A binder for FlgB, a flagellar basal body rod protein from Legionella, has to cover a long, largely helical surface on which greasy side chains sit beside polar and charged ones. The chemical problem is to bury the former without stranding the latter away from water or a partner. A structure prediction model supplies every structure and binding outcome here, and none is measured.

Target sequence: MFEDNTIRLIKLGLDAALMRQTAIAANIANVNTPNYQTVEVIFEQQLANYDQNSNRGSVNFLELQPAIHTGDTAPALDDQIALGIKNATQFRTLIKGLNHKLAIMKMALHGNNQA

Starting binder, 63 residues: MSIEEIILIILYSVQIVMIILLSKALKAALKRSKNPKTRKYLQEQIDELEEDLEETKEEKKKV

Predicted complex (target, then binder):
Amino acid sequence: MFEDNTIRLIKLGLDAALMRQTAIAANIANVNTPNYQTVEVIFEQQLANYDQNSNRGSVNFLELQPAIHTGDTAPALDDQIALGIKNATQFRTLIKGLNHKLAIMKMALHGNNQA
Amino acid sequence: MSIEEIILIILYSVQIVMIILLSKALKAALKRSKNPKTRKYLQEQIDELEEDLEETKEEKKKV
């Protein structure tokens, strides 16, 4: 079963992934727009730091939130495409990890009488 | 269905939306681009995203 903290992390990661993909899509669509300032979402570094310190039940999830930040660098098209693919791949990896965790929990509940 | 399975289905659906969003953005950039090298690159990335989309849809069905 997913714990309440896991569900909260899933929601936060979902919000960040959607915000990031939307910002990246806007940057790509405006690659030829003069003076367009890129939009970045800053969240994944905070989440990665939180996950590495996995025994910290005291960290307040309410302080973790995605933020939109305008970058000073003109968008490079191939960089934004790579970021969009990376964002989607990281999210898919999260999904696969959760699906694997669910499969392990199902095997533990049924035991190892499958031969 | 269990709650965990419902969550996974929602996450796969969001993944599909994210791939479609990126594909649409690349198609918009393709329409605006005049550089043949850029247009070829964009088309290649769109093709790869559409393959990823189909794979993700199949994975969702297995949940």

The binder's first helix makes most of the contacts, with the second alongside. Mutations are always in the binder, and each mutant is compared with the reference, the best design up to that point.

If we introduce R32N+E44K, we see tighter predicted binding, and this mutant becomes the reference. Binder R32 hydrogen-bonds to the backbone of target A29, whereas the asparagine has no steady contact in this model. Position 44, on the second helix, has none before or after. The contacts do not explain the gain.

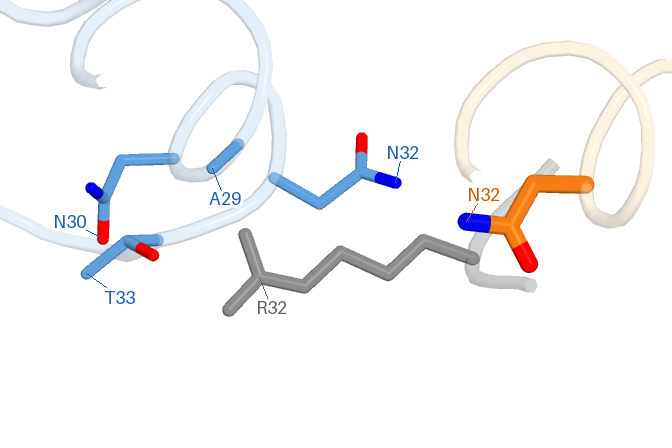
R32N near target A29 and N32, with the old side chain gray, the new one orange and target residues blue. Here and below, any dashes link polar atoms that lie close in one sampled model; the text counts only contacts that most of the models share.

The L22M mutant is predicted to associate about as readily as the reference, which stays. Leucine in the first helix rests on target G84 and I85; methionine keeps G84 and shifts to I28 and I81. One flexible hydrophobic side chain seems to substitute for another here.

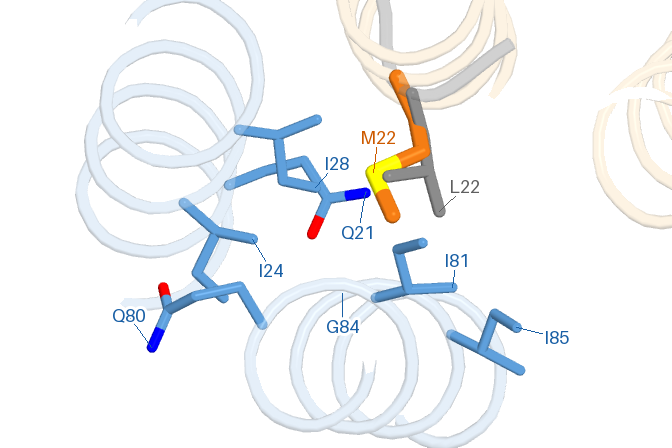
L22M among target I28, I81, G84 and I85.

The E4F+L22H mutant is expected to lose much of its affinity. Binder E4 lies against target M1, F2 and L102 and hydrogen-bonds to the F2 backbone. Phenylalanine contacts target F2, K101 and M105 but cannot make that bond. Histidine only grazes the patch that binder L22 covered, so either mutation could contribute.

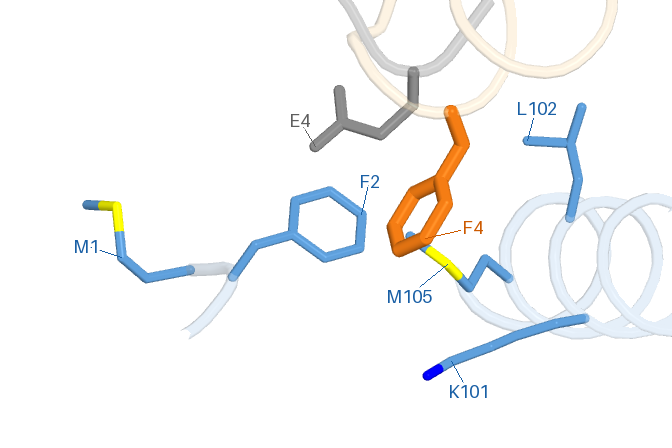
E4F with target M1, F2, K101, L102 and M105.

Predicted affinity for L22K+E59S is severely compromised. The model finds no reliable pose, so the new contacts are unknown. Lysine brings a charge to the position facing target G84 and I85, while serine cannot keep the salt bridge from binder E59 to target R92. Burying that lysine would plausibly be costly.

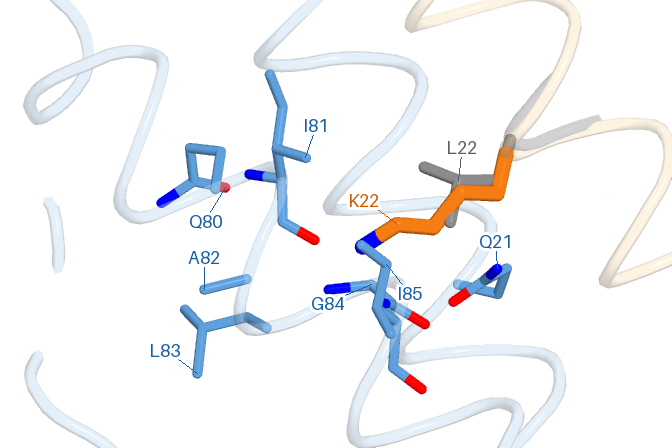
L22K, laid onto the earlier design's pose, near target I81, G84 and I85.

When E4T+V14F+Y41R is introduced into the reference, modelled binding is greatly weakened. Threonine retains only target L102. Binder V14 fits among target L14, L18 and F91; phenylalanine loses L14, and nearby binder L11 loses target I10 and F91, perhaps through crowding. Arginine at 41 trades contact with target I81 for a salt bridge to D78.

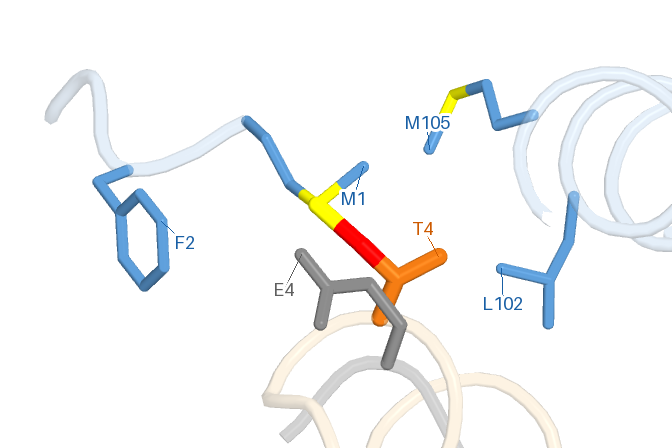
E4T beside target M1, F2 and L102.

With E5D+I7L+Q15Y, we see looser predicted binding. The shorter aspartate drops the salt bridge to target K106, and leucine at 7 moves from target F2 to I10 and L98. Tyrosine stays against target A88, F91 and R92 but loses the glutamine's contact with I95 and its hydrogen bond to the A88 backbone. Binder E4 also loses its bond to target F2, leaving several possible causes.

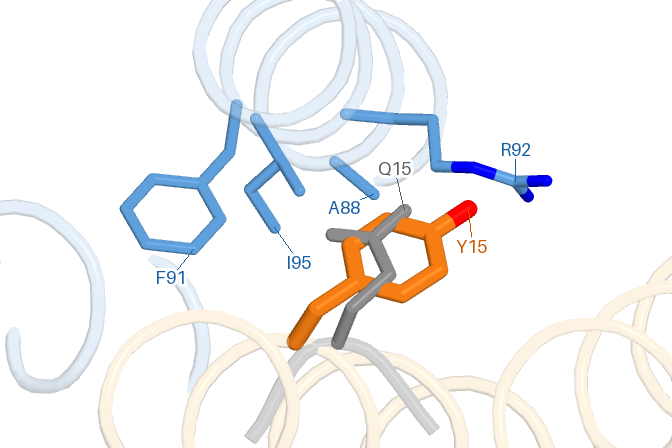
Q15Y with target A88, F91, R92 and I95.

The Q15N mutant associates more readily in the prediction and becomes the reference. Asparagine, like glutamine, hydrogen-bonds to the backbone of target A88 and touches F91, R92 and I95. The unchanged contacts offer no explanation, though a shorter side chain may fit more easily.

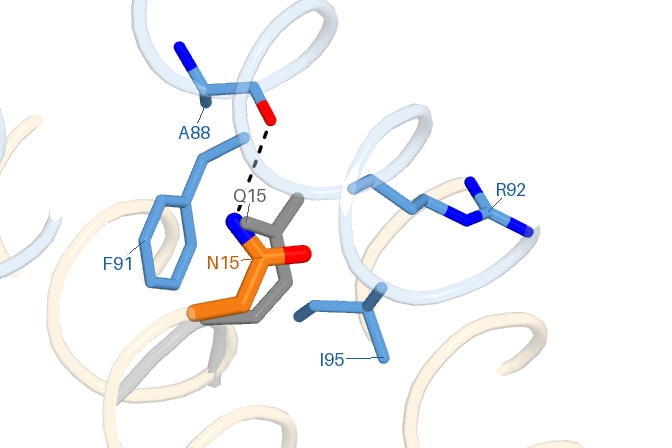
Q15N with target A88, F91, R92 and I95.

The L22H+Y41H+E55D mutant is predicted to lose affinity heavily. Histidine at 22 leaves target G84 and I85 for Q21, A88 and F91, hydrogen-bonding to Q21. Histidine at 41 moves from target D78 and I81 to I85, which suggests the whole binder has slid. Aspartate at 55 loses the salt bridge to target R92, although binder D52 forms one.

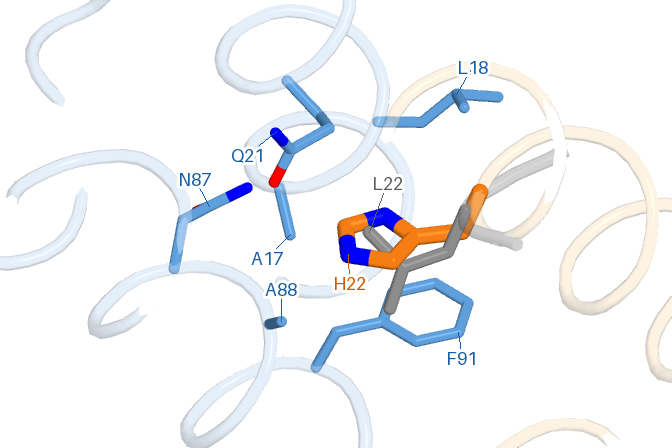
L22H near target Q21, A88 and F91, with the old binder laid onto the new pose.

Computed affinity for Y12R+I19K+A25G is badly compromised. Tyrosine at 12 leans on target I95, which arginine hardly reaches. Position 19 goes from brushing target A88 to holding a positive charge near R92, and binder E55 and E59 lose their salt bridges to that arginine. Glycine removes the methyl that fitted against target A25 and I28. Repulsion and poorer packing may both matter.

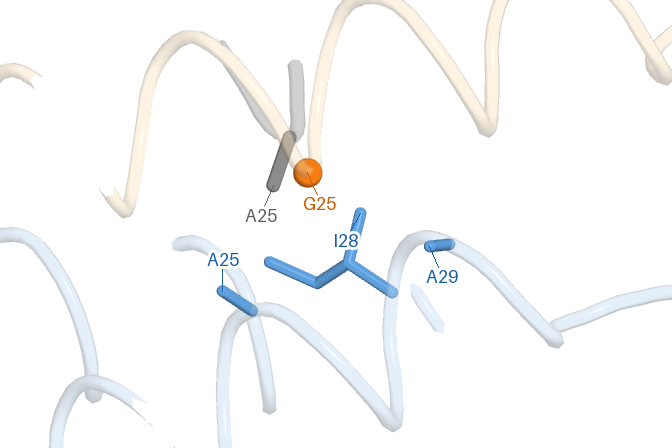
A25G opposite target A25, I28 and A29.

When L8R goes into the reference, predicted binding is greatly weakened. Leucine contacts target L98 and N99, but arginine keeps only N99. Nearby, binder E4 loses target M1 and its bond to F2, and binder E5 loses its salt bridge to target K106. A long, charged side chain on this hydrophobic patch apparently unsettles the start of the helix.

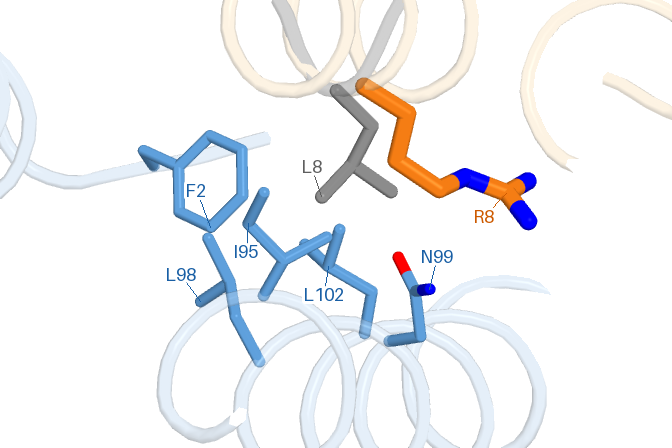
L8R among target F2, I95, L98, N99 and L102.

If we introduce E55F+T56Q+E59Y, predicted binding loosens. On the second helix, both glutamates pair with target R92, E59 also pairs with K96, and T56 hydrogen-bonds to R92. Neither aromatic replacement finds a steady contact, and glutamine merely touches R92. A new salt bridge from binder D52 to target R92 seems insufficient compensation for removing these polar partners together.

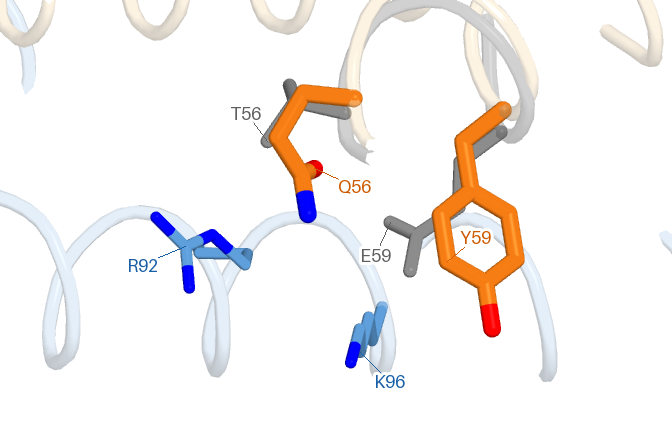
E59Y and T56Q near target R92 and K96.

The M18T mutant is expected to associate far less readily than the reference. Methionine, midway along the first helix, reaches target A17, Q21, N87, A88 and F91, and its backbone hydrogen-bonds to Q21. Threonine just touches Q21, and even distant binder E4 loses target M1 and F2. Threonine is probably too small and polar to fill this central pocket.

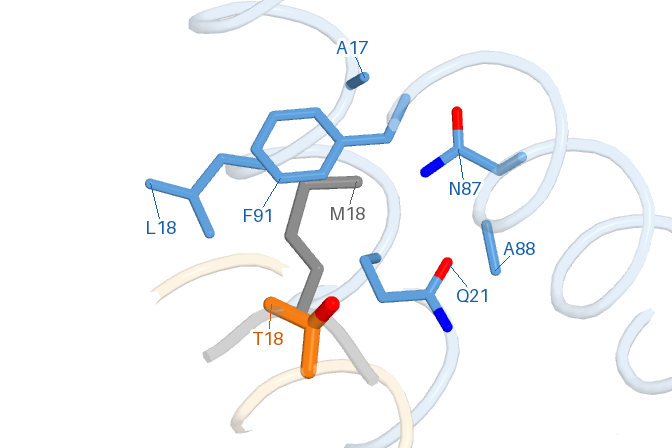
M18T with target A17, Q21, N87, A88 and F91.

The E4F mutant loses predicted affinity. The ring keeps target L102 but gives up M1, F2 and the backbone hydrogen bond, so hydrophobic bulk appears a poor substitute for glutamate. The loss is smaller than for E4F+L22H, hinting that histidine added its own penalty, although the reference has changed since.

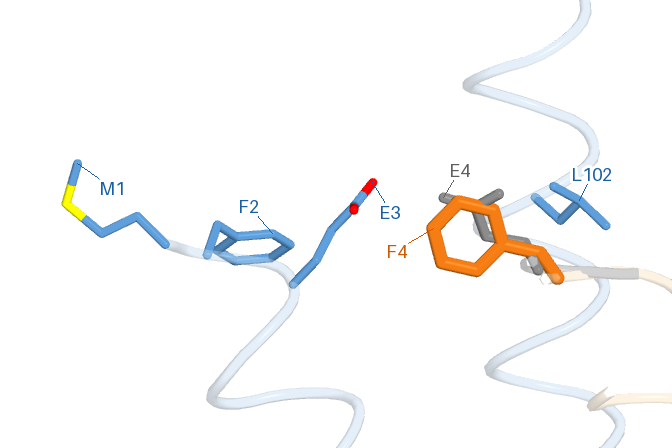
E4F with target M1, F2, E3 and L102.

Predicted affinity for N15L+M18L+L26I is improved, and this mutant becomes the reference. Leucine at 15 gives up the hydrogen bond but sits against target A88, F91, R92 and I95. Leucine at 18 keeps target A17, Q21, F91 and the backbone bond, exchanging N87 and A88 for target L18. Isoleucine at 26 keeps target I81 and loses I28, while binder E55 loses its salt bridge. Better hydrophobic fit around target F91 is plausible, but no single mutation can be credited.

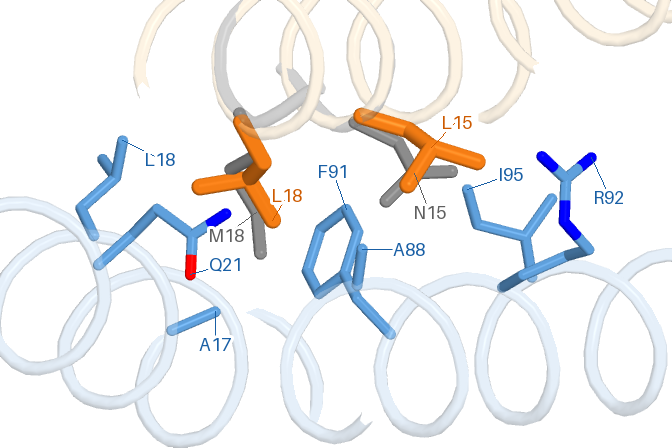
M18L and N15L with target A17, L18, Q21, A88, F91, R92 and I95.

When L11Q+L18I+Y41R is introduced, modelled binding is weakened. Glutamine keeps the leucine's neighbours, target I10, F91 and I95, and adds L14, but places an amide in greasy surroundings. Isoleucine at 18 swaps target L18 for A88. Arginine again bridges to target D78 at the expense of I81. Burying the amide is one possible cost among the three changes.

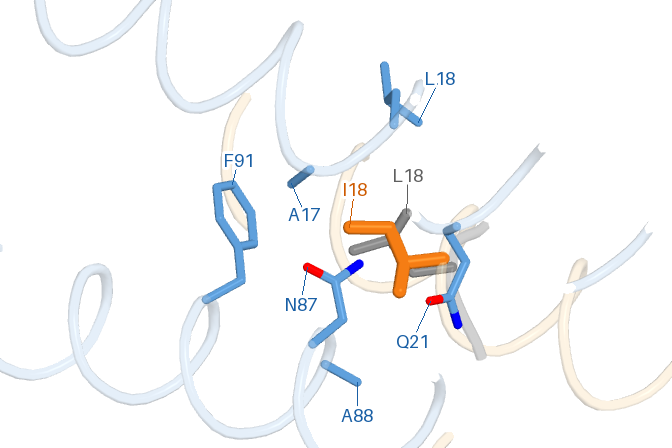
L18I with target A17, L18, Q21, A88 and F91.

With L21Q+A28Y, we see steady predicted binding, and the reference stays. Glutamine keeps the leucine's contact with target Q21 and adds a hydrogen bond to T22. Tyrosine touches target A29, as alanine did. Both positions probably lie at the rim, where there is room for polarity or bulk.

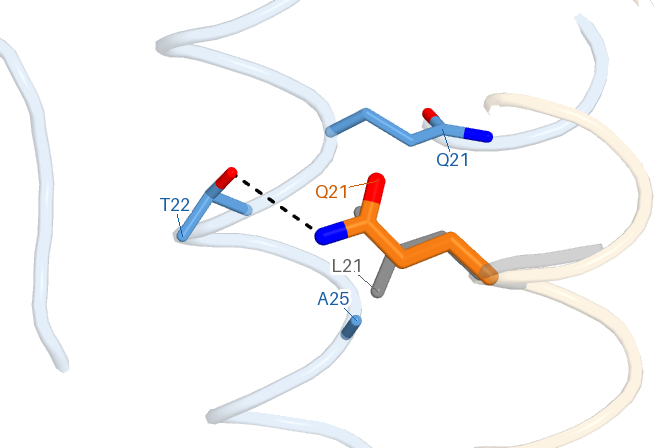
L21Q beside target Q21, T22 and A25.

The E4Q mutant associates less readily in the prediction. Glutamine still touches target F2 and L102, but loses M1 and the hydrogen bonds to the M1 and F2 backbone. Since the two side chains are nearly the same size, the carboxylate itself seems to matter.

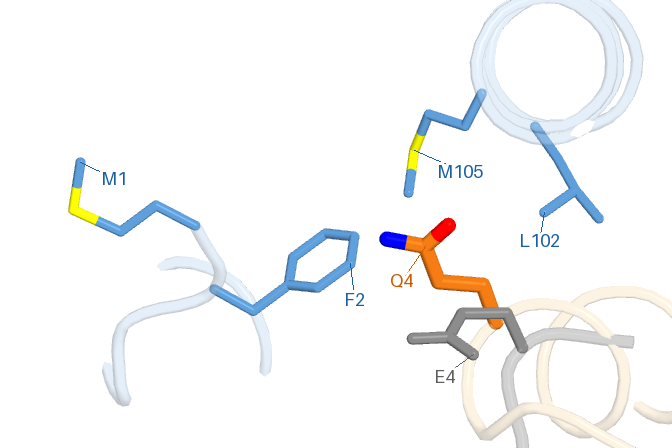
E4Q with target M1, F2 and L102.

The E59W mutant is expected to keep the affinity of the reference, which is retained. Tryptophan has no steady contact, so the salt bridges to target R92 and K96 disappear at no evident cost. They seem dispensable on their own, and the earlier losses involving position 59 may owe more to the accompanying mutations.

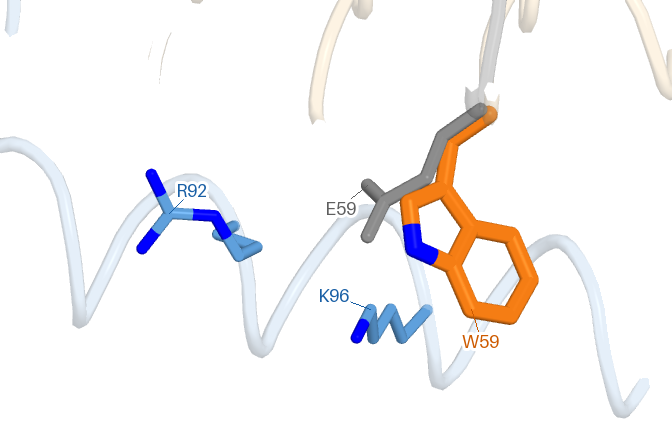
E59W near target R92 and K96.

Computed affinity for E4D+L21N is compromised. Aspartate keeps the charge but touches only target L102, apparently too short to reach the M1 and F2 backbone. Asparagine at 21 leaves target Q21 and only skims A25. The result fits the other replacements at position 4, though asparagine may share the blame.

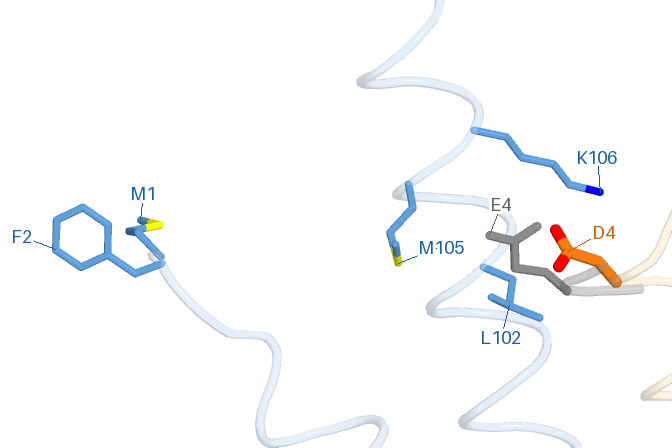
E4D with target M1, F2, L102 and K106.

The best design overall carries Q15L+M18L+L26I+R32N+E44K relative to the start. It is predicted to bind far better, with a confidently modelled interface.

Final binder: MSIEEIILIILYSVLIVLIILLSKAIKAALKNSKNPKTRKYLQKQIDELEEDLEETKEEKKKV

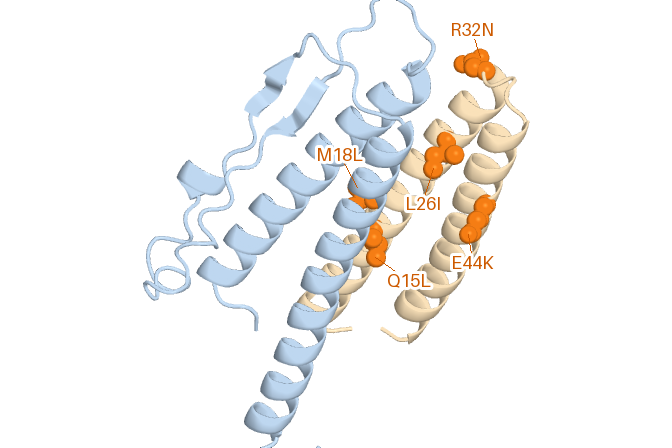
The final complex, target pale blue and binder pale orange, with side chains that differ from the start as orange spheres.

For this target, the predictions favor a continuous aliphatic stripe along the binder's first helix. Binder L8 covers target L98 and L102; binder L11, V14, L15 and L18 surround target F91; and leucine or methionine at 22 covers target G84. Binder A25 and I26 extend the stripe to target I28 and I81, while binder Y12 and Y41 flank it at target I95 and I81. At position 4, the predictions favor glutamate, with both the length and the charge to engage the target's N-terminal backbone.

Binder D52, T56 and E59 supply polar partners for target R92, although E59 alone is replaceable, and positions 21 and 28 appear tolerant. The clearest things to avoid are arginine at 8, threonine at 18 and replacing E4. Evidence from combined mutations also argues, less firmly, against polar or charged residues at 11 and 22, bulky rings at 14 and 15, glycine at 25, arginine at 41 and positive charge near target R92.